# Designing a minibinder for a DinB family protein

The target is a DinB family protein from a Nitrospinota bacterium.

Target sequence: MEKNKILDGLRGSPAILRELIFSVPEGRRKERRIPGKWSAHEHACHMAKAQAMLNERARRFLTEEKPVFVPYFPGKTTDADELLRADLHQSLNTFEKLRVDFVNLLGQLKDADWQKRAEHPEYDNYTPYLMARHVLLHDFTHMYRIEELWLTRDLPHK

Starting binder sequence: SEELKQEVVEALLRIARHLGPESRELFLKQLKIFSEIFTEDDAREFLKALKSDDPDDFFRFRIR

Predicted structure:
Amino acid sequence: MEKNKILDGLRGSPAILRELIFSVPEGRRKERRIPGKWSAHEHACHMAKAQAMLNERARRFLTEEKPVFVPYFPGKTTDADELLRADLHQSLNTFEKLRVDFVNLLGQLKDADWQKRAEHPEYDNYTPYLMARHVLLHDFTHMYRIEELWLTRDLPHK
Amino acid sequence: SEELKQEVVEALLRIARHLGPESRELFLKQLKIFSEIFTEDDAREFLKALKSDDPDDFFRFRIR
């Protein structure tokens, strides 16, 4: 188990995301190039919004023996344009601050805390390690979409 | 297999082209960490999402 490596990896995402999204031309950031899919702007702002939920889960791993998590469904809203209206600079700043706090919260977990299992309807063994690992995967999926949609044009894969 | 994981890593490496020296170093370190924990099942789901009409729904479900 390489929890310290994962925490080190997670620290890098805010700076990487900031440079990546600003490499997209400003006039193209809010363009939904594929019908029904997010723009680069929305992917970046979503990472900040998801991080707020993840920080709450990290706090609950610190304070509760067996937290019960409700599944998170980003983008499930009657307002499909909510993320488009989010301010990009504010979102990037929020993501940076929340990610630092998240890594610090996970760094406060004792060995016994790392063995805690939250109750989650989608996972049989939702531990702090599973959560941290999924956050790293999640970072890459959204950063990949930003790059592919605007910089490489590999979407859809054909 | 290692072939699927390598395909994902190669796709992610494209991100580095858009980064300055300091962020590129951070990204390559992060990608190395990712490649060490990334499973065959993760690779299969990643590639499946890239080829589907709705790839964002697959990845959003991983942070459920």

Every structure and binding effect described here is a computational prediction, with no experimental measurement behind it.

## Helix 2 and the C-terminal end

What does Gln30→Tyr/Ile37→Pro/Phe46→Val do to the binder? Gln30, in helix 2, hydrogen-bonds to the target's Gly9 and Ser13 and rests against its Leu136 and Phe140. Ile37 touches target Ile6 and Arg133, and Phe46 touches target Thr141.

The design underperforms in silico. Tyr30 shifts to target Asp8 and Gly9, Pro37 only grazes the target, and Val46 meets target Leu137. Losing glutamine's hydrogen bond to target Ser13 may matter, as may putting proline in a helix.

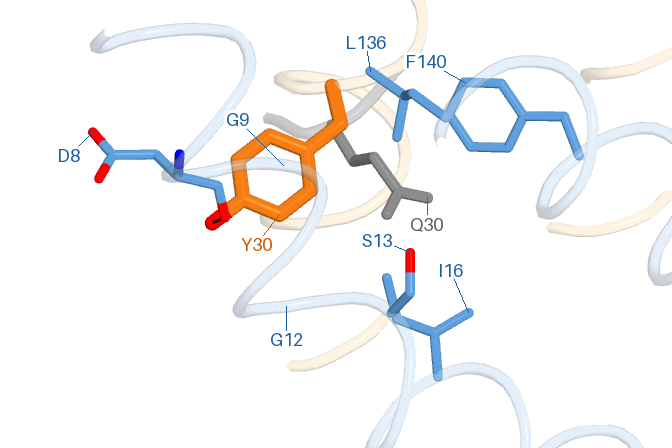
Gln30→Tyr near target Asp8, Gly9 and Ser13, with the old side chain gray, the new one orange and target residues blue. In every panel, a dashed line is a polar contact in that particular model; a bond that most other predictions lack is treated as absent in the text.

How does Arg64→Lys fare at the binder's tip? Arg64 forms a salt bridge with target Glu122, touches target Phe73, and bonds through its backbone to target Arg57, Tyr72 and His120.

It ties with the working design, still the starting sequence. Lysine lets go of target Tyr72 and Phe73 but keeps the rest, probably enough to compensate.

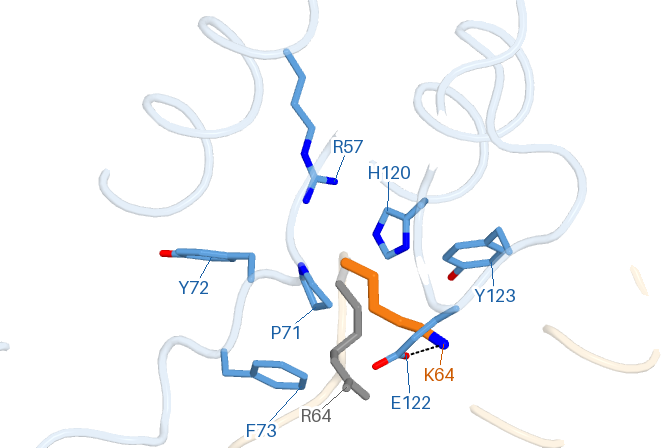
Arg64→Lys among target Arg57, His120 and Glu122.

What about Ser23→Tyr/Phe46→Leu/Phe59→Leu? Binder Ser23 hydrogen-bonds to target Glu19, while both phenylalanines lean on target Thr141.

This combination underperforms in silico. Tyr23 lies against target Ala15 and Glu19 without the hydrogen bond, Leu46 makes little contact, and Leu59 moves to target Trp38, His46 and Pro74. Any of these changes could be responsible.

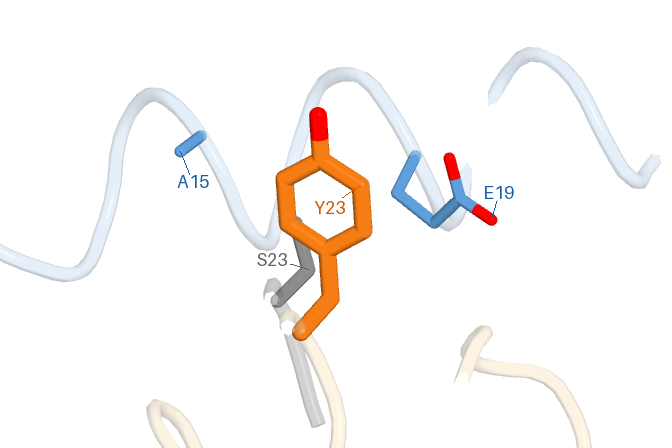
Ser23→Tyr beside target Ala15 and Glu19.

## Around the target's Phe140

Can Phe27→Asp put a charge among hydrophobic residues? Binder Phe27 sits against target Ile16 and Phe140.

The prediction hardly moves. Asp27 still reaches target Ile16 but loses Phe140. The contacts do not explain why so drastic a swap is tolerated.

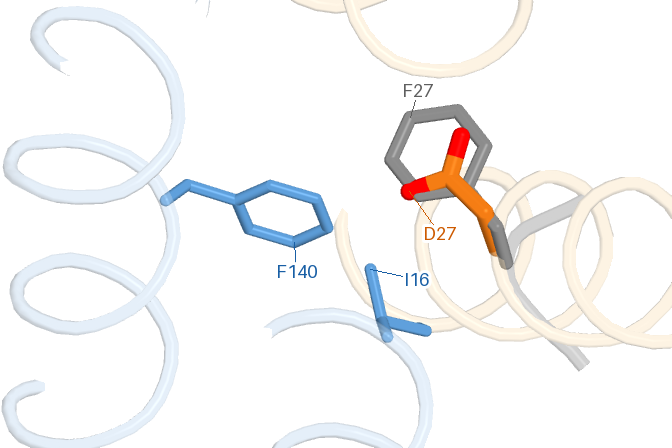
Phe27→Asp with target Ile16 and Phe140.

What happens with Phe46→Ile alone? The original ring extends from binder helix 3 to target Thr141.

The design draws level with the working design. Ile46 settles on target Leu137, suggesting that a branched hydrophobic side chain can substitute for the ring.

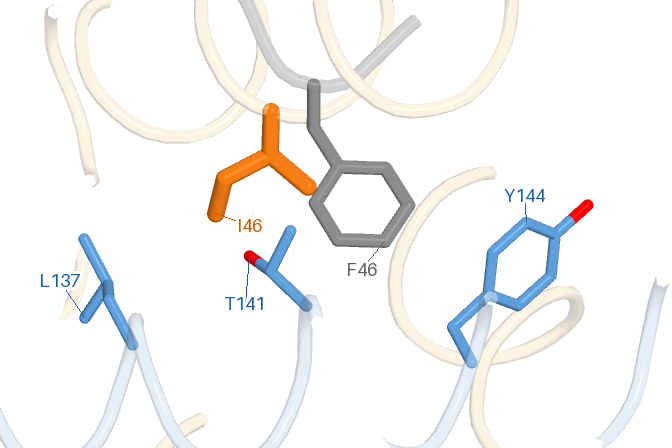
Phe46→Ile near target Leu137 and Thr141.

Does Leu12→Phe suit binder helix 1? Leu12 nestles against target Phe140 and Tyr144.

Performance is essentially unchanged. Phe12 touches the same aromatic pair, so its extra bulk apparently adds little.

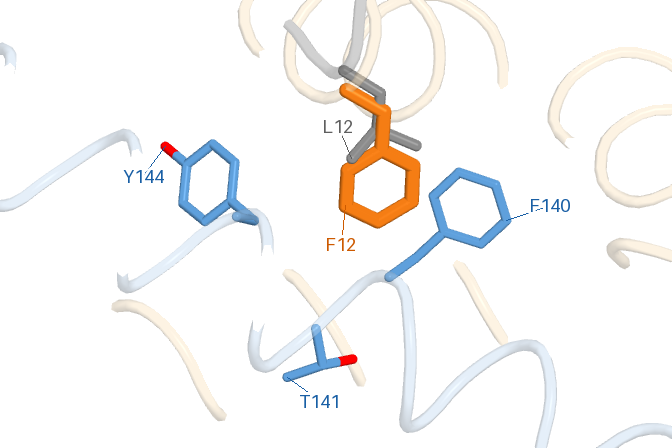
Leu12→Phe against target Phe140 and Tyr144.

And Leu12→Ala/Ile15→Lys/Asp53→Asn? Alongside Leu12, binder Ile15 covers target Leu20, Met143 and Glu147. Farther away, Asp53 bonds through its backbone to target Lys37.

Together they underperform in silico. Ala12 loses target Tyr144, and Asn53 only brushes Lys37. Lys15 gains a salt bridge to target Glu147 but leaves Leu20 and Met143. The new charge pair probably cannot repay the lost hydrophobic packing.

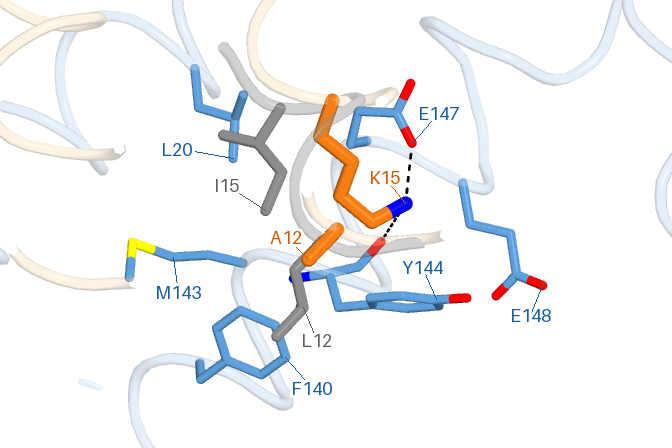
Ile15→Lys and Leu12→Ala near target Leu20, Phe140, Met143, Tyr144 and Glu147.

## The tail and the flanks of helix 2

Does Phe61→Tyr matter? Phe61, in the binder's tail, makes a backbone hydrogen bond to target Tyr123.

The result is a tie. Tyr61 has no lasting target contact, which suggests that the bond is dispensable.

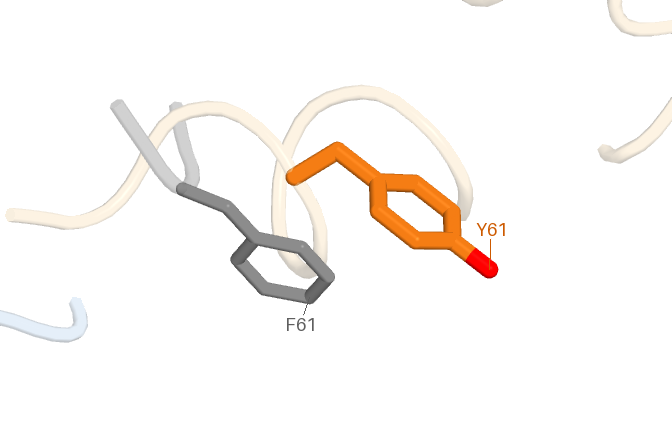
Phe61→Tyr, with no target residue close enough to draw.

What if it comes as part of Asp53→Asn/Phe61→Tyr/Ile63→Met? Asp53 and Phe61 bond to target Lys37 and Tyr123 respectively, while Ile63 tucks among target Leu54, His134, Val135 and His138.

This design also matches the working design. Asn53 and Tyr61 make only faint contact, but Met63 keeps all of isoleucine's partners. The pocket seems to accept either hydrophobic shape.

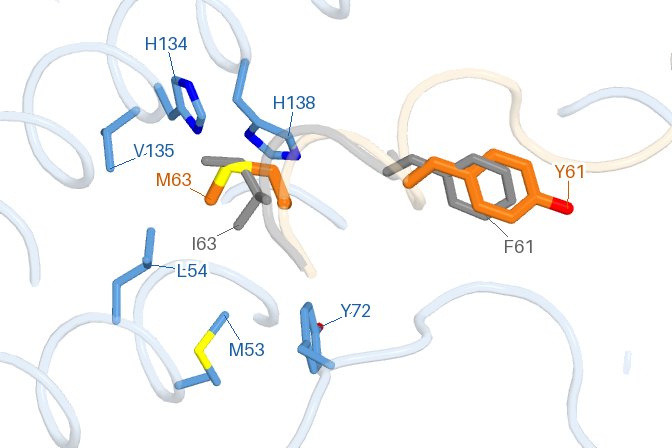
Ile63→Met and Phe61→Tyr, with target Leu54, His134, Val135 and His138.

How does Ser23→Arg/Leu26→Phe/Arg60→Leu compare? Ser23 bonds to target Glu19, Leu26 touches target Ile16, and Arg60 has no regular partner on the target.

In silico, the design underperforms. Arg23 forms a salt bridge with target Glu19, Phe26 adds target Gly12, and Leu60 stays unengaged. However, binder Gln30 loses target Ser13 and Leu136, so the bulkier side chains may disturb how helix 2 sits.

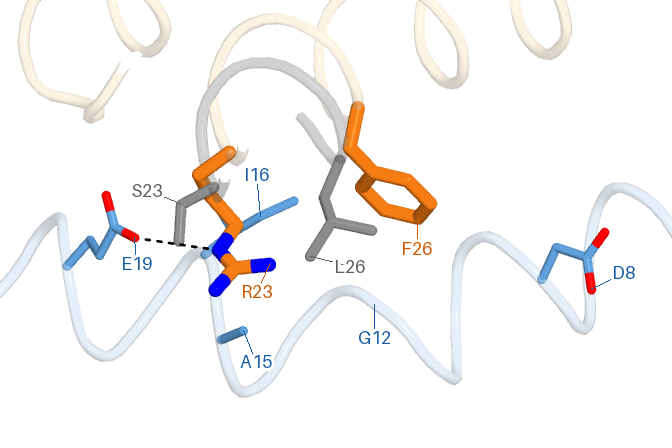
Ser23→Arg and Leu26→Phe along target Gly12, Ile16 and Glu19.

What comes of Leu19→Lys/Ile33→Ala/Asp53→Ser? Leu19, in the loop before helix 2, lies on target Ile16 and Glu19. Ile33 meets target Lys5 and Asp8, and Asp53 bonds to target Lys37.

These substitutions underperform in silico. All the new residues merely skim the target, and binder Ile15 and His18 lose target Leu20. Thinner packing at both ends of helix 2 is a plausible cause.

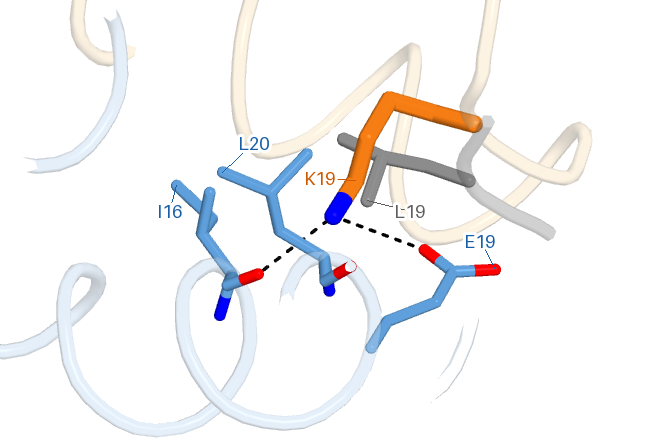
Leu19→Lys near target Ile16, Glu19 and Leu20.

## Around helices 3 and 4

What is the effect of Phe38→Ser? Phe38, in the binder loop leading to helix 3, rests on target Leu137.

It outperforms the starting sequence in silico and becomes the working design. Ser38 has no steady target contact, while binder Arg14, Leu26 and Ile63 pick up target Glu147, Gly12 and Tyr72 respectively. Those gains also appear in designs that tie, so they hardly explain the result. A small polar residue may simply suit this loop better.

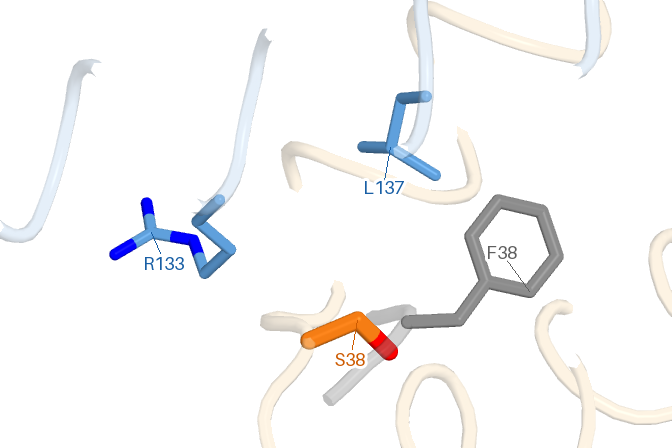
Phe38→Ser near target Arg133 and Leu137.

With Ser38 in place, does Pro55→Ser change anything? Pro55, in binder helix 4, now only grazes target Gly36.

The design holds even. Ser55 brushes target Gly36 and Lys37, so the position probably contributes little either way.

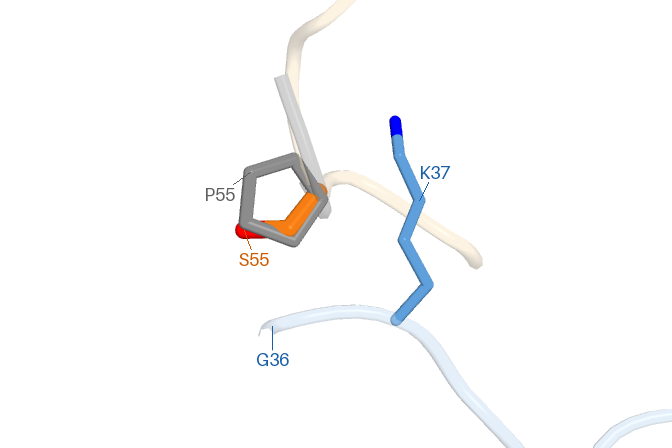
Pro55→Ser beside target Gly36 and Lys37.

What does Val9→Ile/Ala49→Phe/Phe61→Met bring? Val9 has no steady target partner, Ala49 bonds through its backbone to target Arg145, and Phe61 now touches target Leu137.

There is no clear difference. Ile9 remains uninvolved, Phe49 trades the bond for packing on target Thr141, and Met61 spans target Leu137 and Thr141. Gains and losses may cancel.

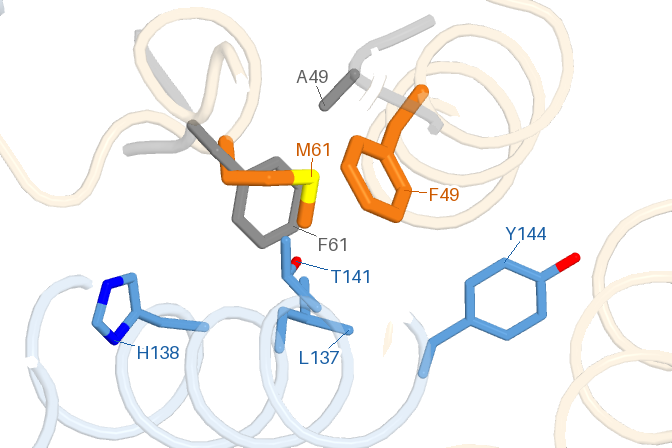
Phe61→Met and Ala49→Phe near target Leu137 and Thr141.

How does the longer acid in Asp42→Glu perform? Binder Asp42 forms a salt bridge with target Arg133, hydrogen-bonds to His134 and touches Leu137.

It keeps pace with the working design. Glu42 loses target Leu137 but retains both polar interactions, suggesting that the carboxylate matters more than its reach.

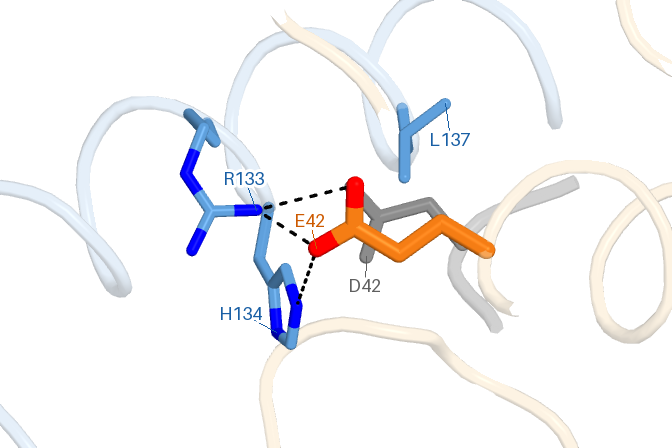
Asp42→Glu facing target Arg133, His134 and Leu137.

What follows from Arg17→Leu/Leu50→Met/Phe58→Tyr? Arg17 sits near the like-charged target Lys158, Leu50 contacts target Tyr144 and Arg145, and Phe58 skims target His138, Thr141 and His142.

The outcome is another draw. Leu17 has no lasting contact, and Met50 keeps leucine's partners. Tyr58 packs against target Lys37, His43 and Arg145 and hydrogen-bonds to His43. Why this brings no predicted advantage is unclear from the contacts.

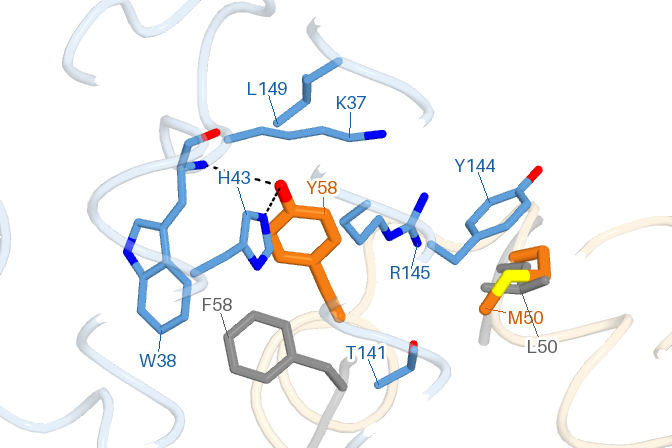
Phe58→Tyr and Leu50→Met among target Lys37, His43, Tyr144 and Arg145.

## The end of helix 2 and the tail

Where does Glu36→Gln/Phe59→Met/Phe61→Tyr land? Glu36 forms a salt bridge with target Lys5, Phe59 grazes the target's Pro74–Lys76 loop, and Phe61 touches target Leu137.

It lands level with the working design. Gln36 loses the salt bridge, while Met59 packs against target Trp38, Pro74 and Gly75, and Tyr61 adds target His138. The extra packing may offset the lost charge pair.

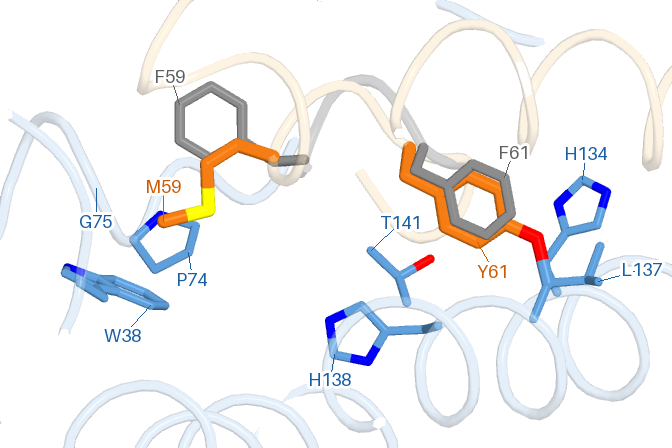
Phe59→Met and Phe61→Tyr near target Trp38, Pro74, Leu137 and His138.

How does Ile37→Thr/Arg62→Pro/Arg64→Lys perform? Ile37 touches target Ile6 and Arg133, and Arg62 contacts target His134. Arg64 pairs with target Glu122 and bonds through its backbone to target Arg57, Tyr72 and His120.

This design outperforms the working design in silico and replaces it. Thr37 meets target Glu2 and Ile6. Pro62 lies against target His134, Leu137 and His138, with a backbone bond to Tyr123. Lys64 keeps the bonds to target Arg57 and His120 and touches Tyr123, while binder Arg60 takes over Glu122 and Tyr72. Proline may stiffen the tail in a useful shape, but the credit cannot be assigned: only Lys64 appears alone, as a tie in the starting sequence.

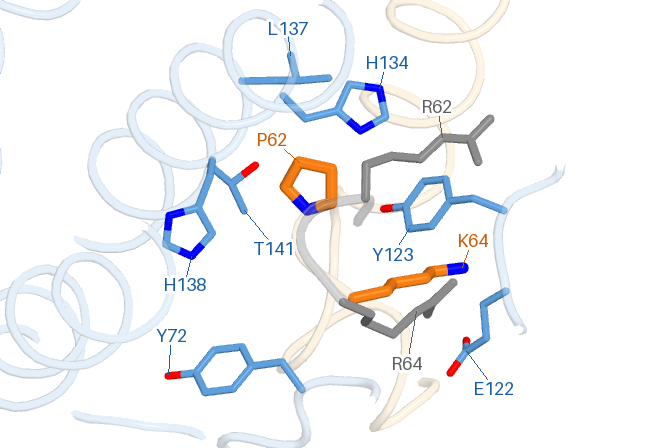
Arg64→Lys and Arg62→Pro with target Glu122, Tyr123, His134, Leu137 and His138.

## What this target wants

The best design carries Ile37→Thr/Phe38→Ser/Arg62→Pro/Arg64→Lys. It outperforms the start in silico by a wide margin, and its interface is predicted with confidence.

Its sequence: SEELKQEVVEALLRIARHLGPESRELFLKQLKIFSETSTEDDAREFLKALKSDDPDDFFRFPIK

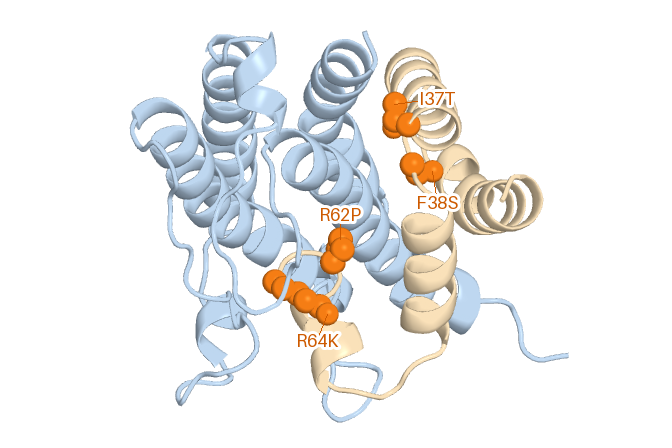
The whole final complex, with the target pale blue, the binder pale orange and side chains that differ from the start as orange spheres.

The predictions favor hydrophobic cover for the target's Ile16, Leu20, Leu137, Phe140, Met143 and Tyr144, supplied largely by binder Leu12, Ile15, Leu19, Leu31, Phe34 and Phe46. Phenylalanine also serves at binder position 12 and isoleucine at 46, while 27 tolerates even aspartate.

Polar contacts frame this surface. Binder Arg14, Arg17 and His18 engage target Glu147, Ser23 bonds to target Glu19, and Gln30 bonds to target Gly9 and Ser13. Either acid at binder position 42 pairs with target Arg133.

In the binder's tail, the predictions favor isoleucine or methionine at 63 for the pocket at target Leu54 and Val135, and a terminal backbone that reaches target Arg57 and His120. Pro62 and Lys64 are favored in combination with Thr37. The only substitution that helps on its own is serine in place of the bulky Phe38.

The changes to avoid are less certain, because each appears only in combination: bulky residues at binder positions 23 and 30, proline at 37, lysine at 15 or 19, and alanine at 12 or 33. In these models, a new salt bridge is no guarantee of a better design when existing packing is lost.